Client: The target is a TonB-dependent receptor from Segatella copri, and the site lies mostly on its strands, with a few loop residues.

Its sequence is: MAKSSLFNWRQSVSATATISHVDLSFSLVHYHNELQESNHLNTLLGDASAVWRMKKLRLSAELRNLFNKKNYMETIYSGISTLTDSYYLRPRELMISAQYSF

The starting antibody Fv is: VH: EVQLQQSGPGLVKPSQTLSLTCAISGDSGSISTNPWNWIRQSPSRGLEWLGRTQVLFGVLNDYAVSVKSRITINPDTSKNQFSLQLNSVTPEDTAVYYCARTSVEKQPHYFAKWLDVWGQGTMVTVSS VL: QAVVTQPASVSGSPGQSITISCTGTSSDDEDFEDVSWYQQHPGKAPKLIIYEVSKRPSGISYRFSGSKSGNTASLTISGLQAEDEANYYCSSYYYEVSFGGGTKVTVL

Folding the sequences together gives this model.
């Protein structure tokens, strides 16, 4: 049976919390992509961040791509044709920054 | 739409404990989804934040320095409510007490926070 | 923590625009990135009218606008109406929540 449609969906959740003087954030995004010939792909991406605030000092940390996913694929149905795109994702990355106010 | 309904006695004798409850209701109203605050208001002090509770993997409480030695905030997840206990009250604790919800939005280098929903207020008088 | 200062009162005639200032006096400039404004009518609870400096919650009239420059935030009420007569509080939410002393708006 030839498929005439593809089902793709995306769901996300995020949460924040404050512990003393530290703000925390956590986010997850799940993609479900149907590929051709009844194949499918589930991709889970996540990020986390923290901000510490002290009088004149603010420290930030961000951890991107928690699960270290390397690529993402989707198939787009455009009437009489389908296109499958594949993307390379940046590896898991930790960024730290500091801001001091005089 | 979230609604906060306060309850508790309006008269408390000096040296006793002030005890109030804030019930959370409405669509998207869950004690576990946000931090929850107690604030009071008096003519001499204006609006004064007292403390905050957040239910996450446990109970996280933060109290204003001015009342930290006397205050307890207790969440009750089964009743979807949270309480305020303020010990050893004096007439200076006479005020209108409010509960309020914290909303948060993450920004690149800070978290924006505000009090988006307030209870109706409870006038508490501390008098003999 | 931040000390937040407001004028005690501001007045205007119907149809005019008024502005209420809110100034932080601490060295902690980031406190005003969270500035919010609350309206309180007598006998009522405070009501959020501006958050994140300039955003309006659903149901708040476009006549209310907010801005910030440096350590001073401003609430502007355009097209002043009798129902705008109330107390207005700015707030800085860091670890503790700080409130200004409030500004009484009188409609002449």
């Amino acid at each position: 049976m030839a498929k005439s449609s593809l089902f793709n969906w995306r769901q996300s959740v995020s949460a924040t919390a404050t512990i003393s003087h530290v703000d925390l954030s956590f986010s997850l995004v799940h993609y479900h992509n149907e590929l051709q010939e009844s194949n499918h792909l589930n991709t889970l991406l996540g990020d986390a961040s923290a901000v510490w605030r002290m009088k004149k000092l603010r420290l930030s940390a961000e951890l991107r791509n928690l699960f270290n996913k390397k690529n993402y694929m989707e198939t787009i149905y455009s009437g009489i044709s389908t296109l499958t795109d594949s993307y390379y994702l940046r590896p898991r990355e930790l960024m730290i920054s500091a801001q001091y106010s005089f | 739409e979230v609604q906060l309904q306060q309850s508790g006695p309006g008269l408390v004798k000096p040296s006793q404990t002030l005890s109030l409850t804030c019930a959370i209701s409405g669509d998207s109203g869950s004690i576990s989804t946000n931090p929850w605050n107690w604030i009071r208001q008096s003519p001499s002090r204006g609006l004064e934040w007292l403390g905050r509770t957040q239910v996450l993997f446990g109970v996280l409480n933060d109290y204003a320095v001015s009342v930290k030695s006397r205050i307890t905030i207790n969440p009750d997840t089964s009743k979807n409510q949270f309480s305020l206990q303020l010990n050893s009250v004096t007439p200076e604790d006479t005020a209108v007490y409010y509960c309020a919800r914290t909303s948060v939005e993450k920004q690149p280098h800070y978290f924006a926070k505000w009090l988006d929903v307030w209870g109706q207020g409870t006038m508490v008088t501390v008098s003999s | 923590q931040a000390v937040v200062t407001q004028p005690a009162s501001v007045s205007g005639s119907p149809g005019q625009s008024i502005t209420i200032s809110c100034t932080g006096t601490s060295s902690d400039d980031e406190d005003f990135e969270d500035v919010s404004w609350y309206q309180q009518h007598p006998g009522k609870a405070p009501k959020l009218i501006i958050y994140e400096v300039s955003k309006r919650p659903s149901g708040i009239s476009y006549r209310f606008s907010g801005s910030k420059s440096g350590n001073t935030a401003s609430l502007t009420i355009s097209g002043l109406q009798a129902e705008d007569e109330a107390n207005y509080y700015c707030s800085s939410y860091y670890y503790e929540v700080s409130f200004g002393g409030g500004t009484k708006v009188t409609v002449l």

Consultant: All structures and outcomes here come from computation rather than experiment. Binder residues carry VH or VL, and numbering runs sequentially along each chain, not by an antibody scheme.

Client: The first variant has histidine in place of VH Ser32, which makes no lasting contact, and leucine in place of VH Phe111, which lies in CDR-H3 against target Thr16, Asp23, Leu24, Ser25 and Val51. Is it predicted to be the better binder?

Consultant: Yes, predicted better, so it becomes the parent for further swaps. The leucine touches just Thr16 and Asp23, adding a backbone hydrogen bond to the latter, while VH Lys113 loses its salt bridge to Asp23. A smaller side chain may seat the loop better, though this pair cannot separate the swaps.

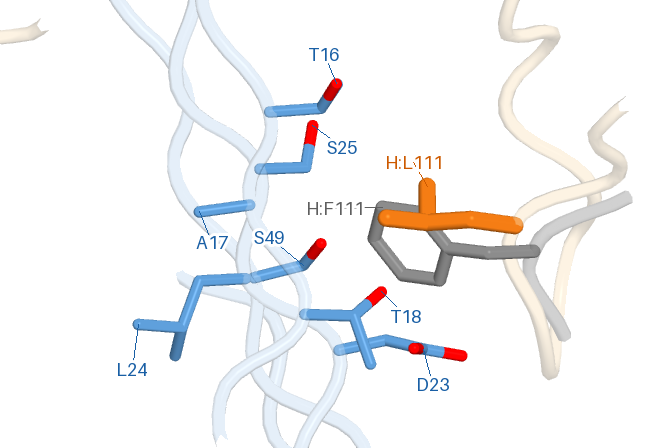
Leucine (orange) in place of VH Phe111 (gray), with target residues including Thr16, Asp23 and Ser25 in blue. The close-ups each come from a single predicted structure, whose polar contacts are dashed; the text counts only contacts that most of the models share.

Client: Are proline in place of VH Leu60, which grazes target Ala17 and Ile19, and tyrosine in place of VL Asp28, salt-bridged to target Lys55, likely to make the binder stickier?

Consultant: No, likely unchanged, and the parent stays. The tyrosine hydrogen-bonds to target His21 and lies along Arg53, Met54 and Lys55, but the salt bridge goes and the proline makes no lasting contact. Gains and losses may cancel.

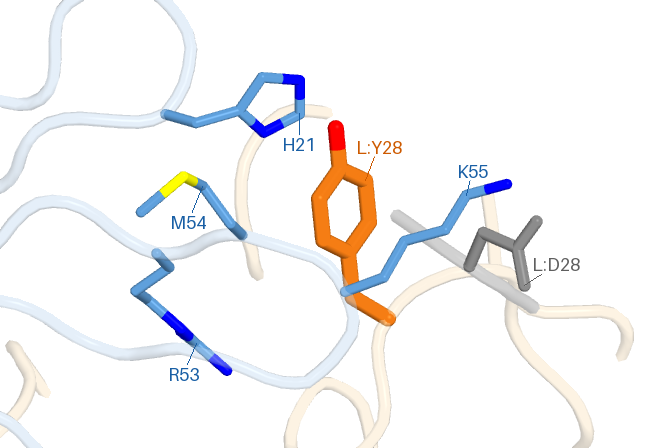
Tyrosine in place of VL Asp28 near target His21, Arg53 and Lys55, with the old binder overlaid on the new pose.

Client: VH His109 touches target Gln99 and makes a backbone hydrogen bond to Arg58. Is the binder worse with phenylalanine in its place?

Consultant: No, it is predicted to bind better, and the swap carries forward. The hydrogen bond remains, and the ring now rests against target Arg58, Ser60, Ser97, Ala98 and Gln99. A larger, nonpolar ring probably covers these strands more fully.

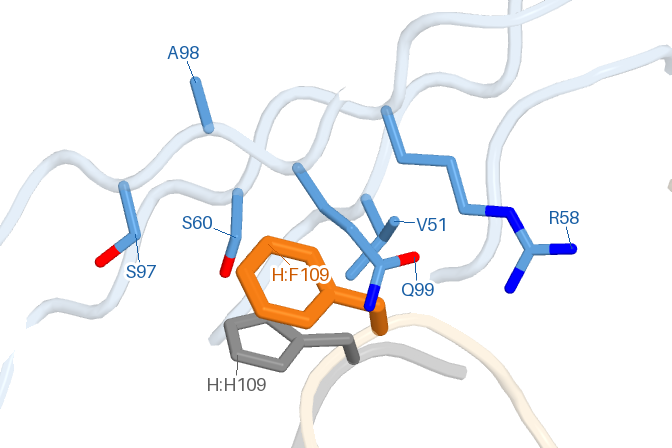
Phenylalanine in place of VH His109, beside target Arg58, Ser60 and Gln99.

Client: Imagine tryptophan in place of VH Tyr110, which brushes target Asp23, Arg53 and Arg58, and arginine in place of VL Glu30, which touches target Lys55 and Lys56. How would affinity compare?

Consultant: Predicted affinity is far lower than the parent's, with no reliable binding arrangement. The lysines may repel arginine, or tryptophan may be too bulky.

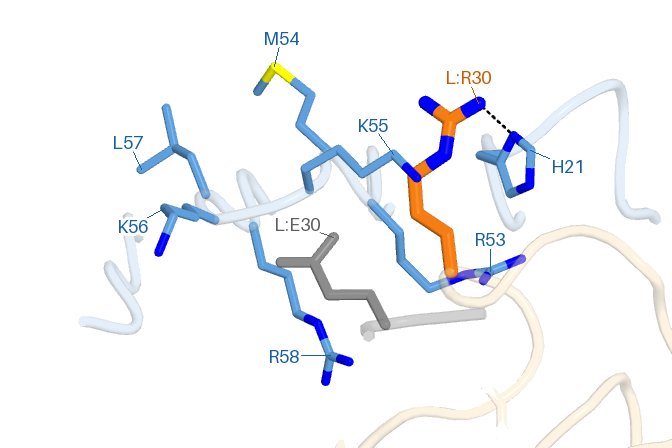
Arginine in place of VL Glu30, near target Lys55 and Lys56.

Client: Methionine in place of VH Val104, which rests on target Thr16, plus leucine in place of that lightly engaged VH Tyr110: keep or toss?

Consultant: Toss; predicted binding worsens sharply, and no convincing complex forms. The loop may need compact valine, an aromatic ring at VH 110, or both.

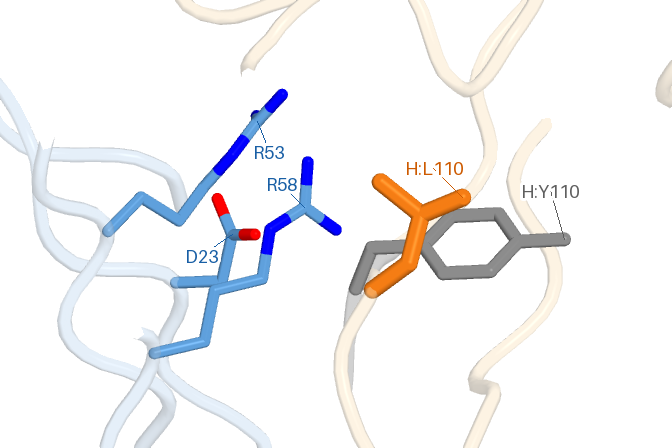
Leucine in place of VH Tyr110, near target Asp23, Arg53 and Arg58.

Client: With valine in place of VH Phe109, which covers the patch around target Ser60 and Gln99, how does the binder compare?

Consultant: It is predicted to bind far worse than the parent, and its placement is uncertain. Valine is hydrophobic but probably too short to span that surface.

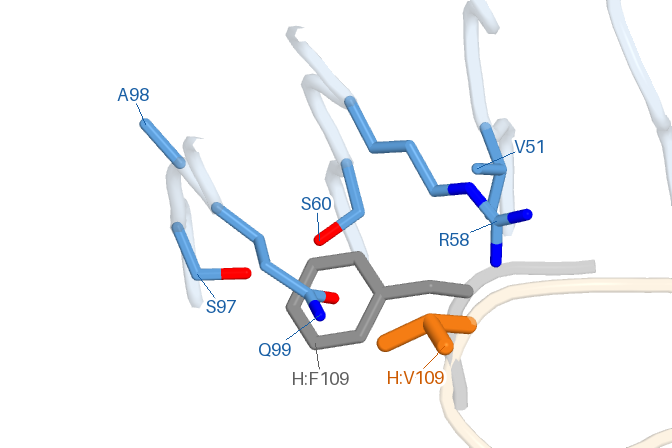
Valine in place of VH Phe109, beside target Arg58, Ser60 and Gln99.

Client: Is the variant with glutamate in place of VH Leu111, which contacts target Thr16 and Asp23, predicted to be better?

Consultant: No, predicted far worse, with no dependable pose. A negative charge beside Asp23 is the likely problem.

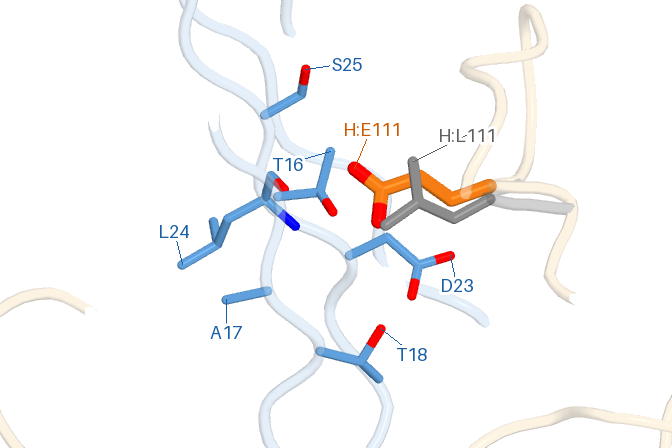
Glutamate in place of VH Leu111, near target Thr16 and Asp23.

Client: Is alanine in place of that same VH Leu111 likely to make it stickier?

Consultant: No, likely much less sticky, again without a clear pose. Alanine adds no charge, which suggests leucine's bulk matters too.

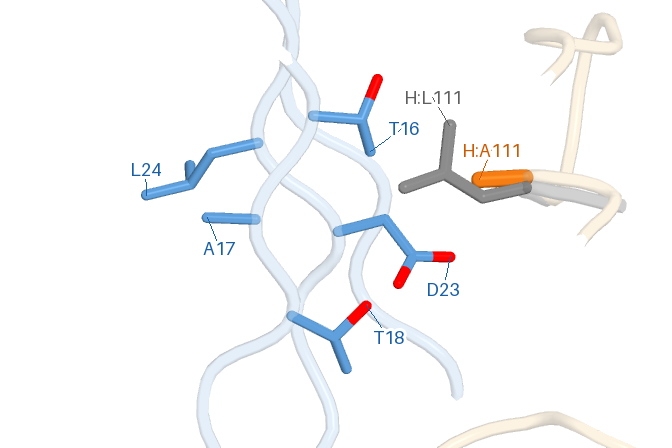
Alanine in place of VH Leu111, near target Thr16 and Asp23.

Client: Take isoleucine in place of VH Lys113, which hydrogen-bonds to target Thr18, and valine in place of VL Tyr95, which skims target Thr18 and Ser20. Is this binder worse than the parent?

Consultant: Yes, it is predicted to bind far worse and cannot be placed reliably. Isoleucine cannot make lysine's hydrogen bond, but either swap could be responsible.

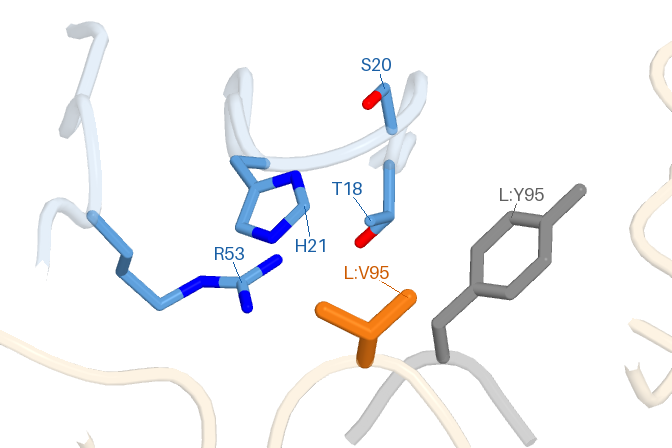
Valine in place of VL Tyr95, near target Thr18 and Ser20.

Client: Suppose the only swap is asparagine in place of VH Lys113, the partner of target Thr18. How would affinity compare?

Consultant: Expected affinity is far lower, with no trustworthy pose. Polarity alone seems insufficient, so lysine's reach or charge probably matters.

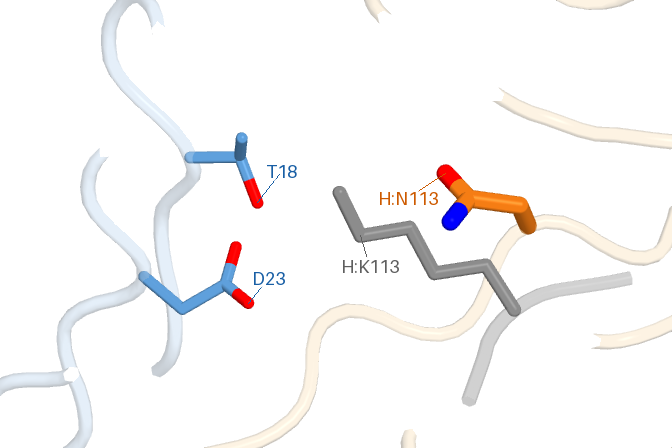
Asparagine in place of VH Lys113 near target Thr18 and Asp23, with the variant overlaid on the earlier design's pose.

Client: Phenylalanine in place of VH Leu56, which just reaches target Ala15, Thr16 and Ala17, plus threonine in place of VL Tyr95, loosely against target Thr18 and Ser20: keep or toss?

Consultant: Keep; predicted binding improves, making this the parent. The CDR-H2 ring settles onto target Ala15, Thr16, Ala17 and Phe26, and VH Leu60 now presses on target Ile19. The threonine only grazes Ser20. Fuller packing is a plausible reason, though neither swap is tested alone.

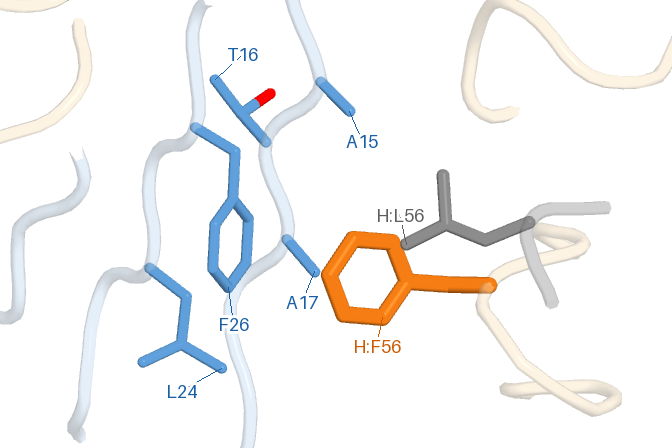
Phenylalanine in place of VH Leu56, beside target Ala15, Thr16, Ala17 and Phe26.

Client: With phenylalanine in place of VH Tyr110, still brushing target Asp23, Arg53 and Arg58, how does binding compare?

Consultant: It is predicted to be comparable, so the parent keeps tyrosine. The same faint contacts persist, suggesting the hydroxyl contributes little.

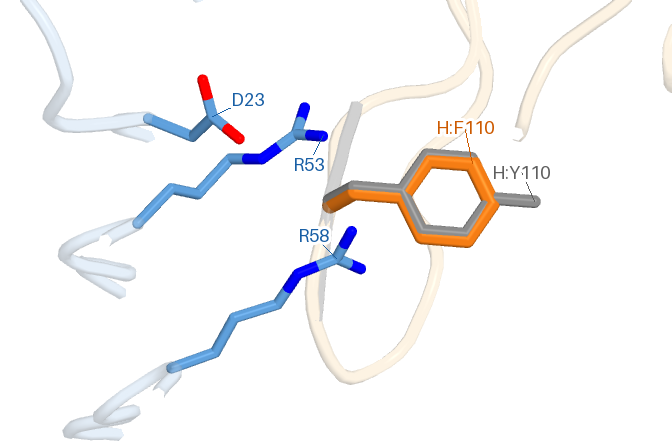
Phenylalanine in place of VH Tyr110, near target Asp23, Arg53 and Arg58.

Client: Is tyrosine in place of VH Leu60, now against target Ile19, predicted to give the better binder?

Consultant: No, predicted worse. Tyrosine still meets Ile19, and polar contacts appear elsewhere, including a bridge from VH Lys113 to target Asp23, but VH Phe56 loses target Thr16. The larger ring may disturb neighbouring packing.

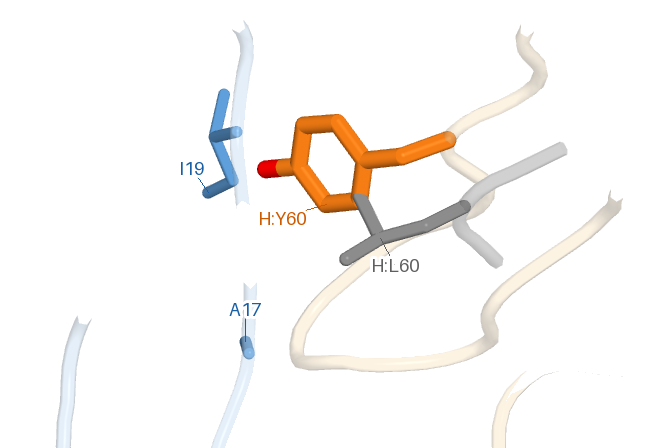
Tyrosine in place of VH Leu60, beside target Ala17 and Ile19.

Client: Is leucine in place of VL Tyr94, which leans from CDR-L3 on target His21 and Arg53, likely to make it stickier?

Consultant: Yes, likely stickier, and this becomes the parent. Leucine itself only skims target Thr18, Arg53 and Arg58, but VL Thr95 gains packing against Thr18 and a hydrogen bond to target Ser20's backbone. Removing the ring may let that neighbour settle, outweighing a lost bridge from VL Asp31 to Arg53 and the approach of VH Lys113 to that same positive residue.

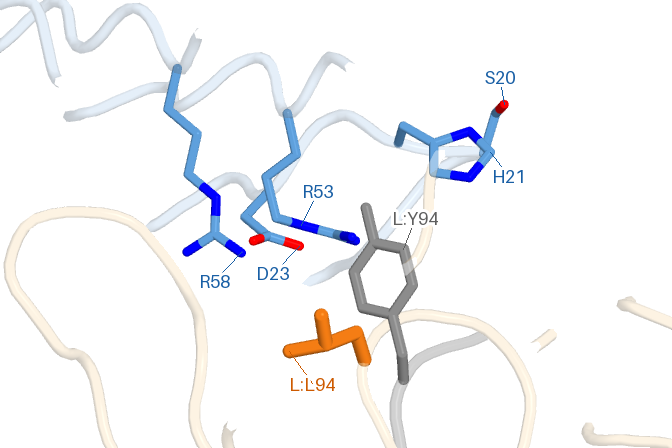
Leucine in place of VL Tyr94, near target Ser20, His21 and Arg53.

Client: Is the binder worse with lysine in place of VL Glu33, which forms a salt bridge with target Arg58?

Consultant: Yes, modelled binding is worse. Lysine lies against Arg58, positive beside positive, and VL Asp31 also loses its bridge to that arginine. Repulsion probably outweighs a regained bridge between VH Lys113 and target Asp23.

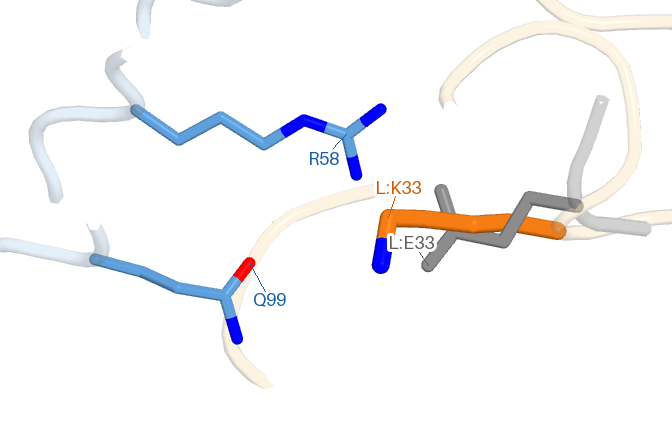
Lysine in place of VL Glu33, near target Arg58 and Gln99.

Client: Imagine phenylalanine back in place of VH Leu111, which touches target Thr16 and makes a backbone hydrogen bond to Asp23. How would affinity compare?

Consultant: Computed affinity is far lower than the parent's. The ring regains target Leu24, Ser25 and Val51, and salt bridges appear elsewhere, but the backbone bond goes, as does packing by VH Lys106 on Ser25 and VL Thr95 on target Thr18. Seating the loop seems to matter more than broader contact here.

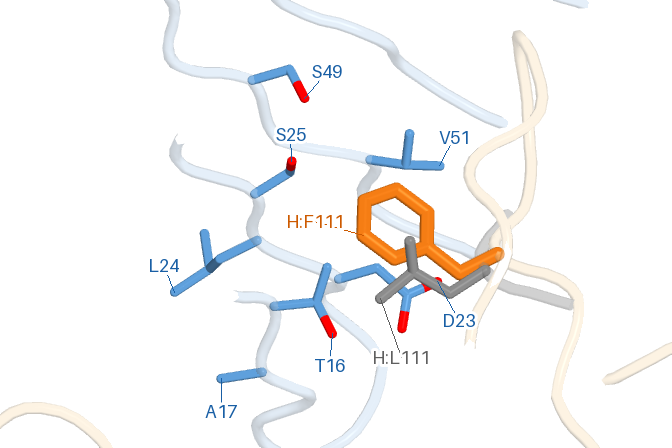
Phenylalanine in place of VH Leu111, near target Asp23, Leu24, Ser25 and Val51.

Client: Which design comes out best overall?

Consultant: The current parent, carrying VH His32, Phe56, Phe109 and Leu111 with VL Leu94 and Thr95. It is predicted to bind far better than the start, with moderate confidence in its interface.

Its sequence is: VH: EVQLQQSGPGLVKPSQTLSLTCAISGDSGSIHTNPWNWIRQSPSRGLEWLGRTQVFFGVLNDYAVSVKSRITINPDTSKNQFSLQLNSVTPEDTAVYYCARTSVEKQPFYLAKWLDVWGQGTMVTVSS VL: QAVVTQPASVSGSPGQSITISCTGTSSDDEDFEDVSWYQQHPGKAPKLIIYEVSKRPSGISYRFSGSKSGNTASLTISGLQAEDEANYYCSSYLTEVSFGGGTKVTVL

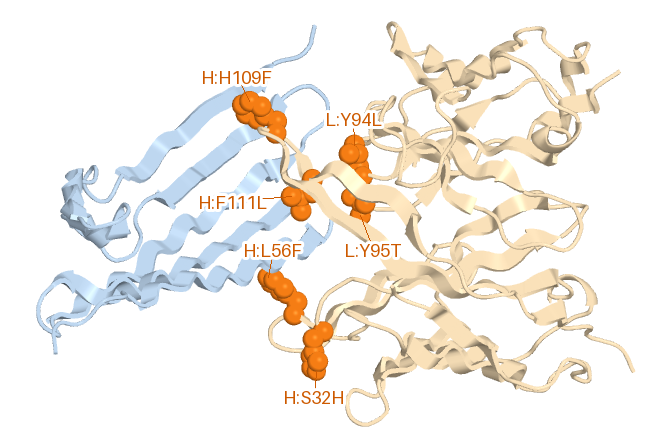
The whole final complex, with the target pale blue, the binder pale orange and side chains that differ from the start as orange spheres.

Client: What does this target want from a binder?

Consultant: In CDR-H3, the predictions favor phenylalanine at VH 109 over target Ser60 and Gln99, a medium-sized hydrophobic leucine at VH 111 beside target Asp23, and a long lysine at VH 113 reaching target Thr18. Either tyrosine or phenylalanine serves at VH 110.

Around that core, they favor VH Leu60 on target Ile19, leucine over tyrosine at VL 94, and acidic VL 30, 31 and 33 facing target Arg53 and Arg58. A ring at VH 56 and threonine at VL 95 are supported as a pair.

They disfavor positive charge on that acidic CDR-L1 stretch, shorter side chains at VH 109 or 113, tyrosine at VH 60, and a tiny, acidic or aromatic residue at VH 111.